A methionine on a helix of the target, an archaeal DUF3227 domain-containing protein, lay against a cluster of side chains from an antibody Fv. Variants of this antibody were compared one at a time with the template, the best design so far. All structures and effects on binding were computed rather than measured.

Target: MRDEPTGVFDQALVDSVSAALDALGPTVKESIFLLLQRRNSISPDQIPKLVGEFVKALQDVLGPTARVVEKLIIAGLIARKQVPANIAQGRSLLEVVGAVRMSQISQS

Starting antibody: VH: QVQLQQSGPRLVRPSQTLSLTCAISGDSITNSNYEWSWIRQSPSRGLEWLGRTAYYSRWFNKYAVSVESRITVNPDTSRNQFTLQLNSVTPEDTALYYCARGGYPGIGPDAMDYWGQGTLVTVSS VL: QSALTQPASVSGSPGQSITISCTGTSSDIGRYNYVHWYQQHPDKAPKVLLYEVSKRPSGVSSRFSGSKSGNTASLTISGLQAEDQADYHCQSPTSSGRLVFGGGTKLTVL

Structure prediction before any mutation:
Amino acid sequence: MRDEPTGVFDQALVDSVSAALDALGPTVKESIFLLLQRRNSISPDQIPKLVGEFVKALQDVLGPTARVVEKLIIAGLIARKQVPANIAQGRSLLEVVGAVRMSQISQS
Amino acid sequence: QVQLQQSGPRLVRPSQTLSLTCAISGDSITNSNYEWSWIRQSPSRGLEWLGRTAYYSRWFNKYAVSVESRITVNPDTSRNQFTLQLNSVTPEDTALYYCARGGYPGIGPDAMDYWGQGTLVTVSS
Amino acid sequence: QSALTQPASVSGSPGQSITISCTGTSSDIGRYNYVHWYQQHPDKAPKVLLYEVSKRPSGVSSRFSGSKSGNTASLTISGLQAEDQADYHCQSPTSSGRLVFGGGTKLTVL
Repeated sequence: MRDEPTGVFDQALVDSVSAALDALGPTVKESIFLLLQRRNSISPDQIPKLVGEFVKALQDVLGPTARVVEKLIIAGLIARKQVPANIAQGRSLLEVVGAVRMSQISQS
Repeated sequence: QVQLQQSGPRLVRPSQTLSLTCAISGDSITNSNYEWSWIRQSPSRGLEWLGRTAYYSRWFNKYAVSVESRITVNPDTSRNQFTLQLNSVTPEDTALYYCARGGYPGIGPDAMDYWGQGTLVTVSS
Repeated sequence: QSALTQPASVSGSPGQSITISCTGTSSDIGRYNYVHWYQQHPDKAPKVLLYEVSKRPSGVSSRFSGSKSGNTASLTISGLQAEDQADYHCQSPTSSGRLVFGGGTKLTVL
């Protein structure tokens, strides 16, 4: 039995990443997670703990397409009510993560 | 490998500003996996988290309610360090001050895995 | 003032087990599994002993264990040894994005 390894926001981040990559295709999602694990030692559950490394790795693997994936992840976080749309507008994924973590408003 | 080195005065007069510096080696202050904190310790209050700064594509800060009106934590990327500035000090601010790295990798959110050596600051006339 | 309540002191004899409590609220301990414990020997900075309630960093003995129920976290030290004599601190995030520590517990090994 495992305790919840992350809080509500952290789990929503993992779920939003999974959903964003699924939107590119299930084979693409599997390939990206495999590359992250092999190249960067990042499993999906570790993404919230390694968010800076995750974003950098995503950019390295996908190039300009990484921005599209980041926007999909942010949209997923908005849909899961983890960040208001007006706070997320125009921000990078890392900025959204910082805004949530430093205010802790979405975990209540 | 990671080392936090503190510097600053050990004696500060009441009503003045306490200013301490924490220099980082073995990591970057802009590493978005970590948050950089100041913590103090006294016999009457134990450990007390004062505030933190973190880089998530821009700088974010958060401070403890007890000092929020008097505290500033400033990152300096060019020197890879961060400072504590605590205004209008009183003898109640006498404490052992630590800087620390709050880690997400390896230990978990907000766990302080590296600490500075500590600076005992006395606030006295 | 500390937001988390710990006993000021606890004592035990070598070989015994002791438990140190850390009580908060539904806005900190009761909300998050990010309860961390630190061991602090005299004249040294605190060092992470347990993280995320019950996880041990590499090099920490299995004699140290942790648990949480409701708003109270517990650190248990089994098989007490002389070197366990130290101060022990708990830590949690709060729902306001701040961190709080307990007041600390001095463990004396008799």

HC and LC mark the antibody's heavy and light chains, each numbered sequentially rather than by an antibody scheme. Numbered residues without a chain label belong to the target.

The first design changed LC tyrosine 34 to tryptophan. In CDR-L1, the tyrosine had rested against Thr6 and hydrogen-bonded to Asp10. The variant's predicted affinity sank far below the template's. No reliable binding pose emerged, perhaps because tryptophan is bulkier and lacks the hydroxyl.

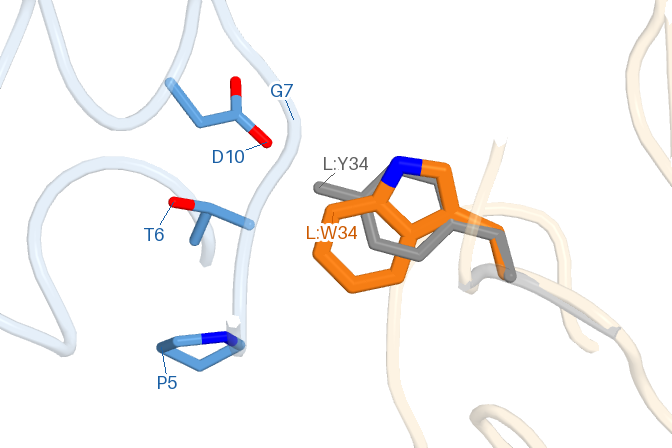
LC tyrosine 34 (gray) to tryptophan (orange), overlaid on the template's pose beside target residues Thr6 and Asp10 (blue). In every panel, a dashed line is a polar contact in that particular model; some don't hold up in repeat predictions, and the text doesn't count them.

Changing LC tyrosine 34 to threonine, at the same contact with Thr6 and Asp10, seemed to diminish modelled affinity sharply. The antibody again could not be placed with confidence. Threonine has a hydroxyl, but probably lacked the reach to offer it to Asp10.

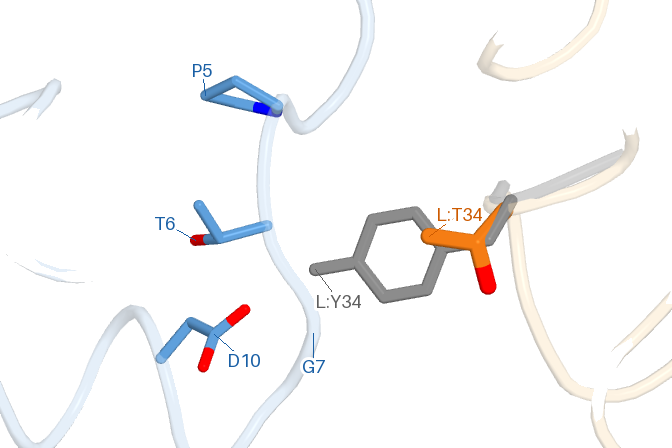
LC tyrosine 34 to threonine, overlaid on the template's pose beside Thr6 and Asp10.

In CDR-H3, changing HC tyrosine 104 to isoleucine replaced a ring lying against Pro48 and Arg101. This was predicted to reduce affinity greatly. The pose was uncertain, though a branched side chain may be a poor substitute for a flat ring against arginine.

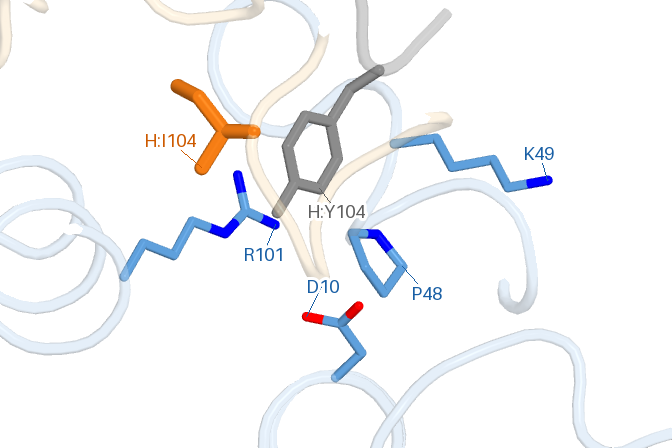
HC tyrosine 104 to isoleucine, overlaid on the template's pose beside Pro48 and Arg101.

Next came HC serine 57 to aspartate in CDR-H2, where serine hydrogen-bonded to Ser92 and touched Glu95. Computed binding was much reduced. No dependable pose was found; repulsion between aspartate and Glu95 was a plausible cause.

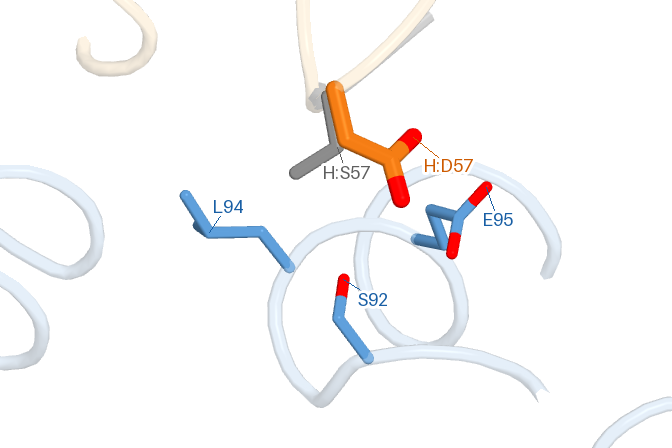
HC serine 57 to aspartate, overlaid on the template's pose beside Ser92 and Glu95.

Changing LC glycine 97 to arginine altered a CDR-L3 position that only grazed Arg101 and Ser103. Predicted affinity rose, and this design became the template. The arginine hydrogen-bonded to the backbones of Glu4 and Val100 and lay against Val100 and Ser103, while HC Pro105 gained contact with Lys49. The long side chain probably bridged a gap that glycine had left open.

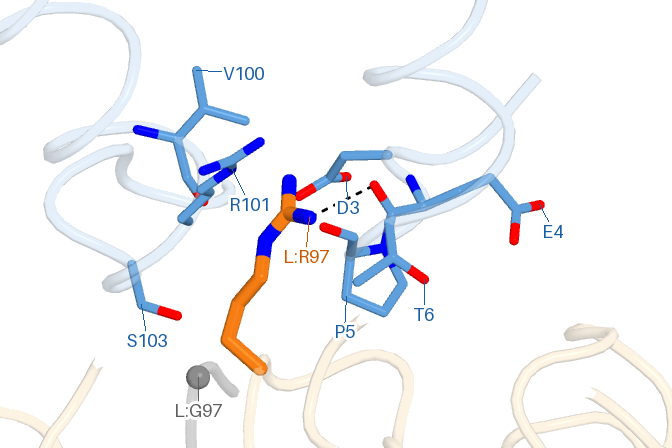
LC glycine 97 to arginine, with Glu4, Val100, Arg101 and Ser103.

Changing HC proline 105 to glycine removed a CDR-H3 ring touching Lys49 and Leu50. It seemed to enhance modelled affinity and was carried forward. Glycine only brushed Lys49, while HC Phe60 gained contact with Glu95. Local packing did not explain the gain, but a freer backbone may have let the loop settle.

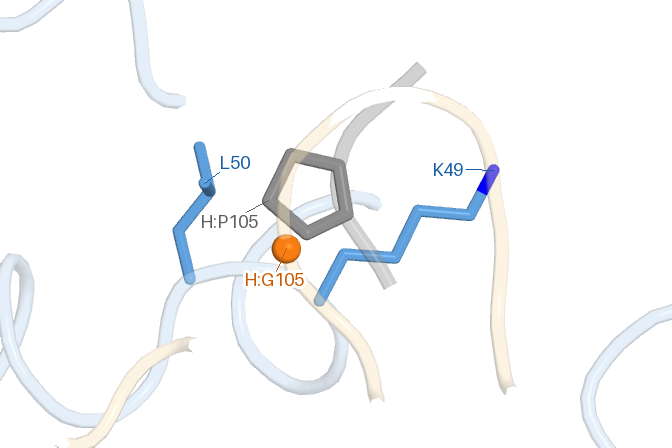
HC proline 105 to glycine, with Lys49 and Leu50.

On this template, HC glycine 105 to tryptophan put a large ring at that light contact with Lys49. It was predicted to reduce affinity severely. Tryptophan scarcely reached Asp10 and Arg101, and HC Arg52 lost its hydrogen bond to the Arg101 backbone, suggesting that the bulk disturbed the fit.

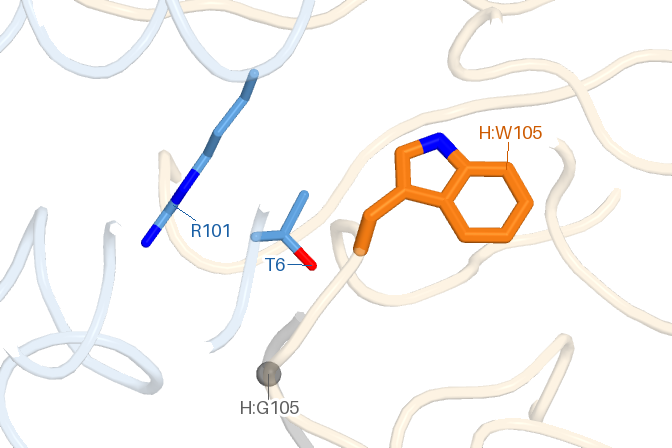
HC glycine 105 to tryptophan near Thr6 and Arg101, with the template overlaid on the variant's pose.

Another design changed HC tyrosine 104 to glutamate, where the ring now rested on Lys49 and Arg101. Computed binding was reduced. Glutamate still touched Arg101, but sat near Asp10, which probably repelled it.

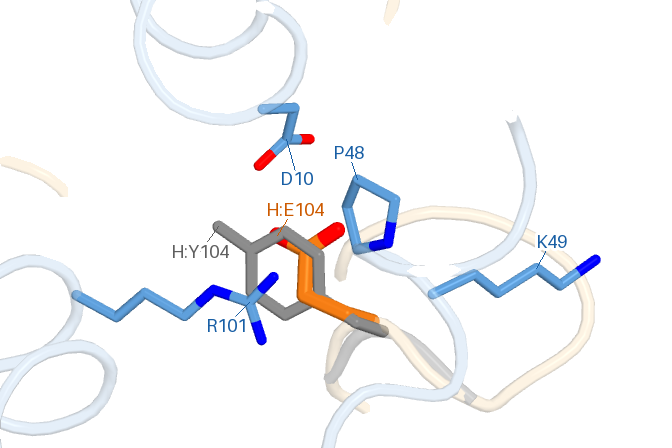
HC tyrosine 104 to glutamate, with Asp10, Lys49 and Arg101.

Changing HC tyrosine 104 to aspartate offered Lys49 and Arg101 a shorter acid. Predicted affinity fell far below the template's. Aspartate touched both and even formed a salt bridge with Arg101, but this apparently could not offset the missing ring and the nearby charge of Asp10.

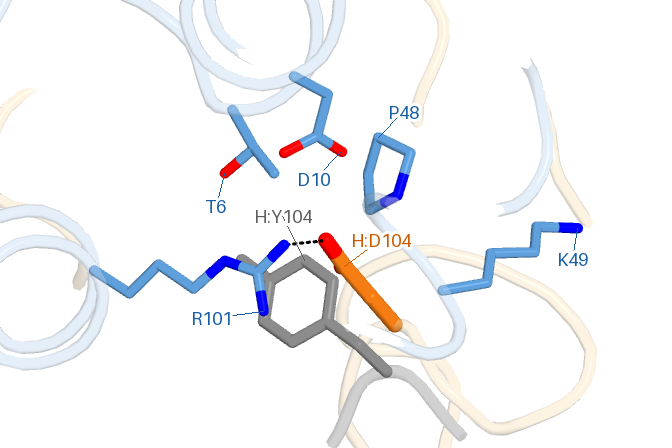
HC tyrosine 104 to aspartate, with Asp10, Lys49 and Arg101.

In CDR-H1, HC asparagine 33 to histidine replaced a residue that touched Leu50 and hydrogen-bonded to the Gly52 backbone. The substitution seemed to diminish modelled affinity. Histidine kept the Leu50 contact but bonded to the Glu53 backbone instead. HC Arg58 gained contact with Glu95 and HC Tyr56 lost Val97, so the ring may have shifted the neighboring loop's fit.

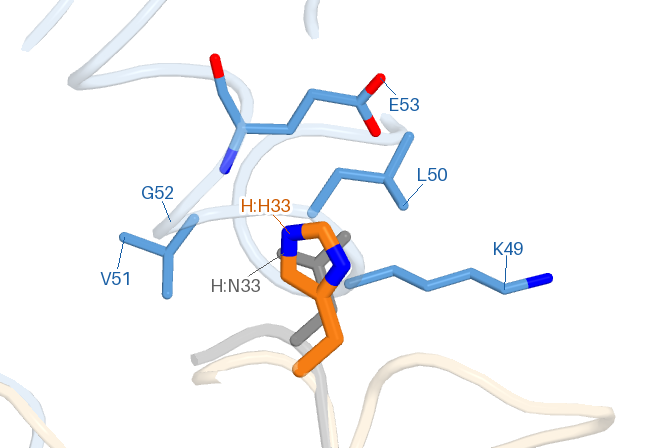
HC asparagine 33 to histidine, with Leu50, Gly52 and Glu53.

Changing HC tyrosine 56 to valine shortened a CDR-H2 side chain spanning Leu94, Val97, Gly98, Arg101 and Met102. This was predicted to reduce affinity greatly. No trustworthy pose resulted, and valine was probably too small to cover that helix face.

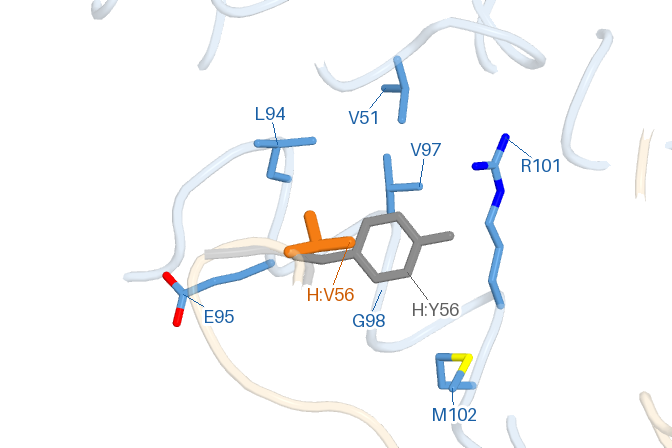
HC tyrosine 56 to valine, overlaid on the template's pose beside Leu94, Gly98 and Met102.

HC asparagine 33 to serine revisited the contacts with Leu50 and the Gly52 backbone. Computed binding was comparable, and the template stayed unchanged. Serine hydrogen-bonded to Glu53, which may have made up for the contacts it gave up.

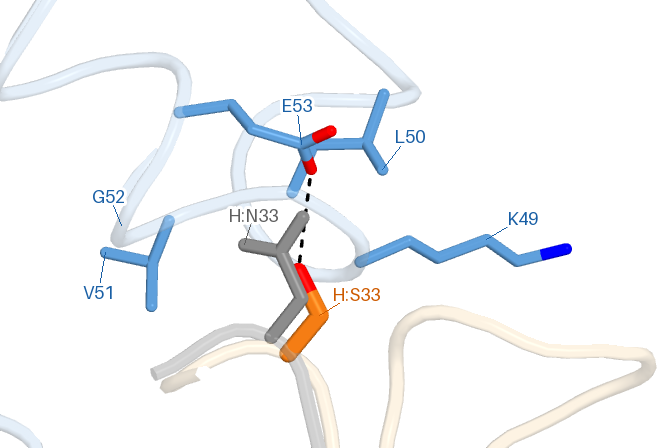
HC asparagine 33 to serine, with Leu50, Gly52 and Glu53.

Next door, HC serine 32 to arginine lengthened a side chain that skimmed Val51, Gly52 and Leu94. Predicted affinity dropped far below the template's. Yet arginine lay against Gly52 and Leu94, and HC Asn33 gained a hydrogen bond to Glu53. These contacts did not explain the loss.

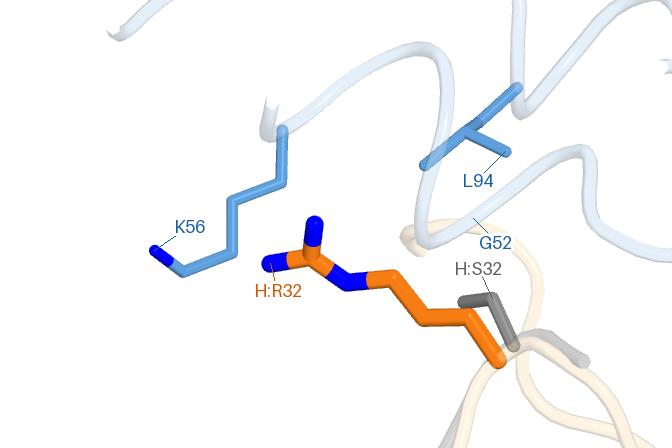
HC serine 32 to arginine, with Gly52, Lys56 and Leu94.

Changing HC serine 57 to glycine removed the side chain beside Ser92 and Glu95. It seemed to enhance modelled affinity, and the design became the template. The Ser92 hydrogen bond disappeared, leaving only faint contact with Leu94 and Glu95. Glycine may have eased the loop's turn or relieved crowding, without bringing aspartate's charge.

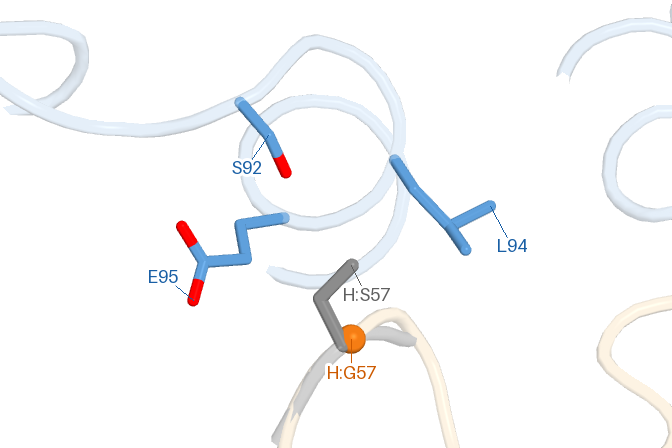
HC serine 57 to glycine, with Ser92, Leu94 and Glu95.

HC glutamate 35 to arginine reversed a CDR-H1 charge at the fringe of Arg101 and Met102. It was predicted to reduce affinity sharply. The new arginine touched Met102 but lay near Arg101, and repulsion may have tilted the antibody. HC Tyr104 and LC Tyr32 gained contacts near the target's N-terminus, while HC Ser32 lost Leu94 and HC Asn33 lost its bonds to the Gly52 and Glu53 backbones.

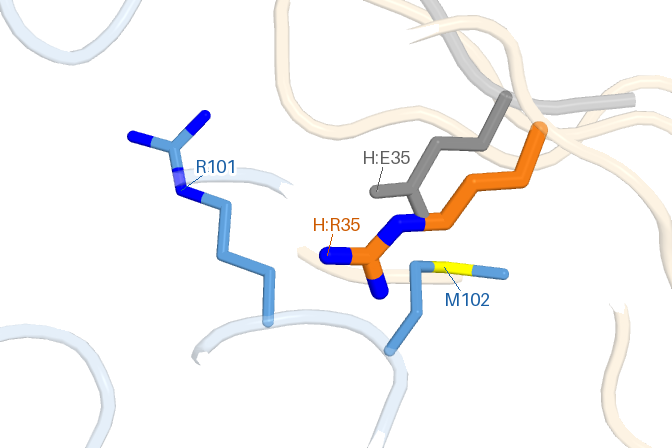
HC glutamate 35 to arginine, with Arg101 and Met102.

In CDR-L1, LC arginine 31 to tyrosine replaced a residue that hardly met Thr6. Computed binding was about the same, so the template was retained. Tyrosine only grazed Pro5, suggesting a peripheral position, although LC Arg97 lost its bond to the Val100 backbone.

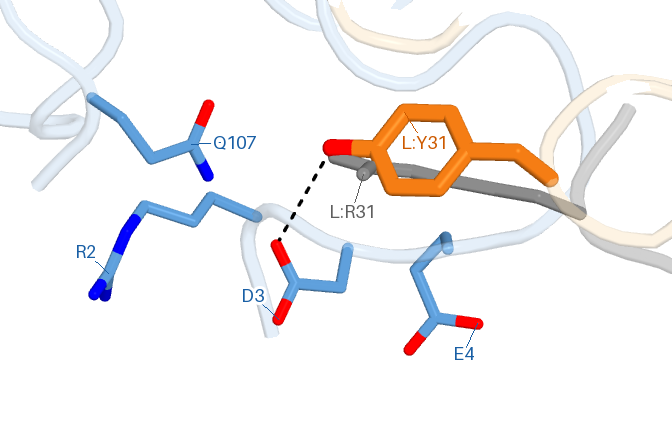
LC arginine 31 to tyrosine, with Arg2, Asp3, Glu4 and Gln107.

The best design combined LC glycine 97 to arginine, HC proline 105 to glycine and HC serine 57 to glycine. It was predicted to bind far better than the starting antibody, with a confidently modelled interface.

Final antibody: VH: QVQLQQSGPRLVRPSQTLSLTCAISGDSITNSNYEWSWIRQSPSRGLEWLGRTAYYGRWFNKYAVSVESRITVNPDTSRNQFTLQLNSVTPEDTALYYCARGGYGGIGPDAMDYWGQGTLVTVSS VL: QSALTQPASVSGSPGQSITISCTGTSSDIGRYNYVHWYQQHPDKAPKVLLYEVSKRPSGVSSRFSGSKSGNTASLTISGLQAEDQADYHCQSPTSSRRLVFGGGTKLTVL

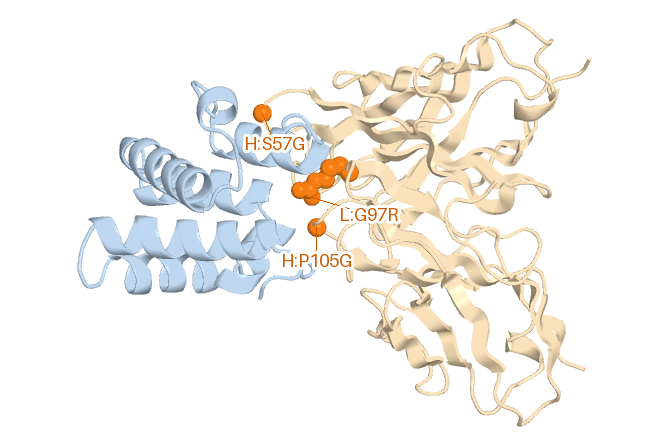
The final complex, with the target pale blue, the antibody pale orange and the substituted positions as orange spheres.

Overall, the predictions favored tyrosines as anchors: HC Tyr56 along the helix from Leu94 to Met102, HC Tyr104 against Lys49 and Arg101, and LC Tyr34 at Thr6 and Asp10. HC Arg52, Ala54, Phe60 and Lys62 surrounded the target's Met102, though none was varied. Around these, the models preferred a long hydrogen-bond donor, arginine, at LC 97, a small polar asparagine or serine at HC 33, and glycine at HC 57 and HC 105, the latter ultimately bonding backbone to backbone with Lys49. They disfavored every tested replacement of the anchor tyrosines, bulk at HC 32 or HC 105, acids near Asp10 or Glu95, and a positive charge at HC 35 beside Arg101.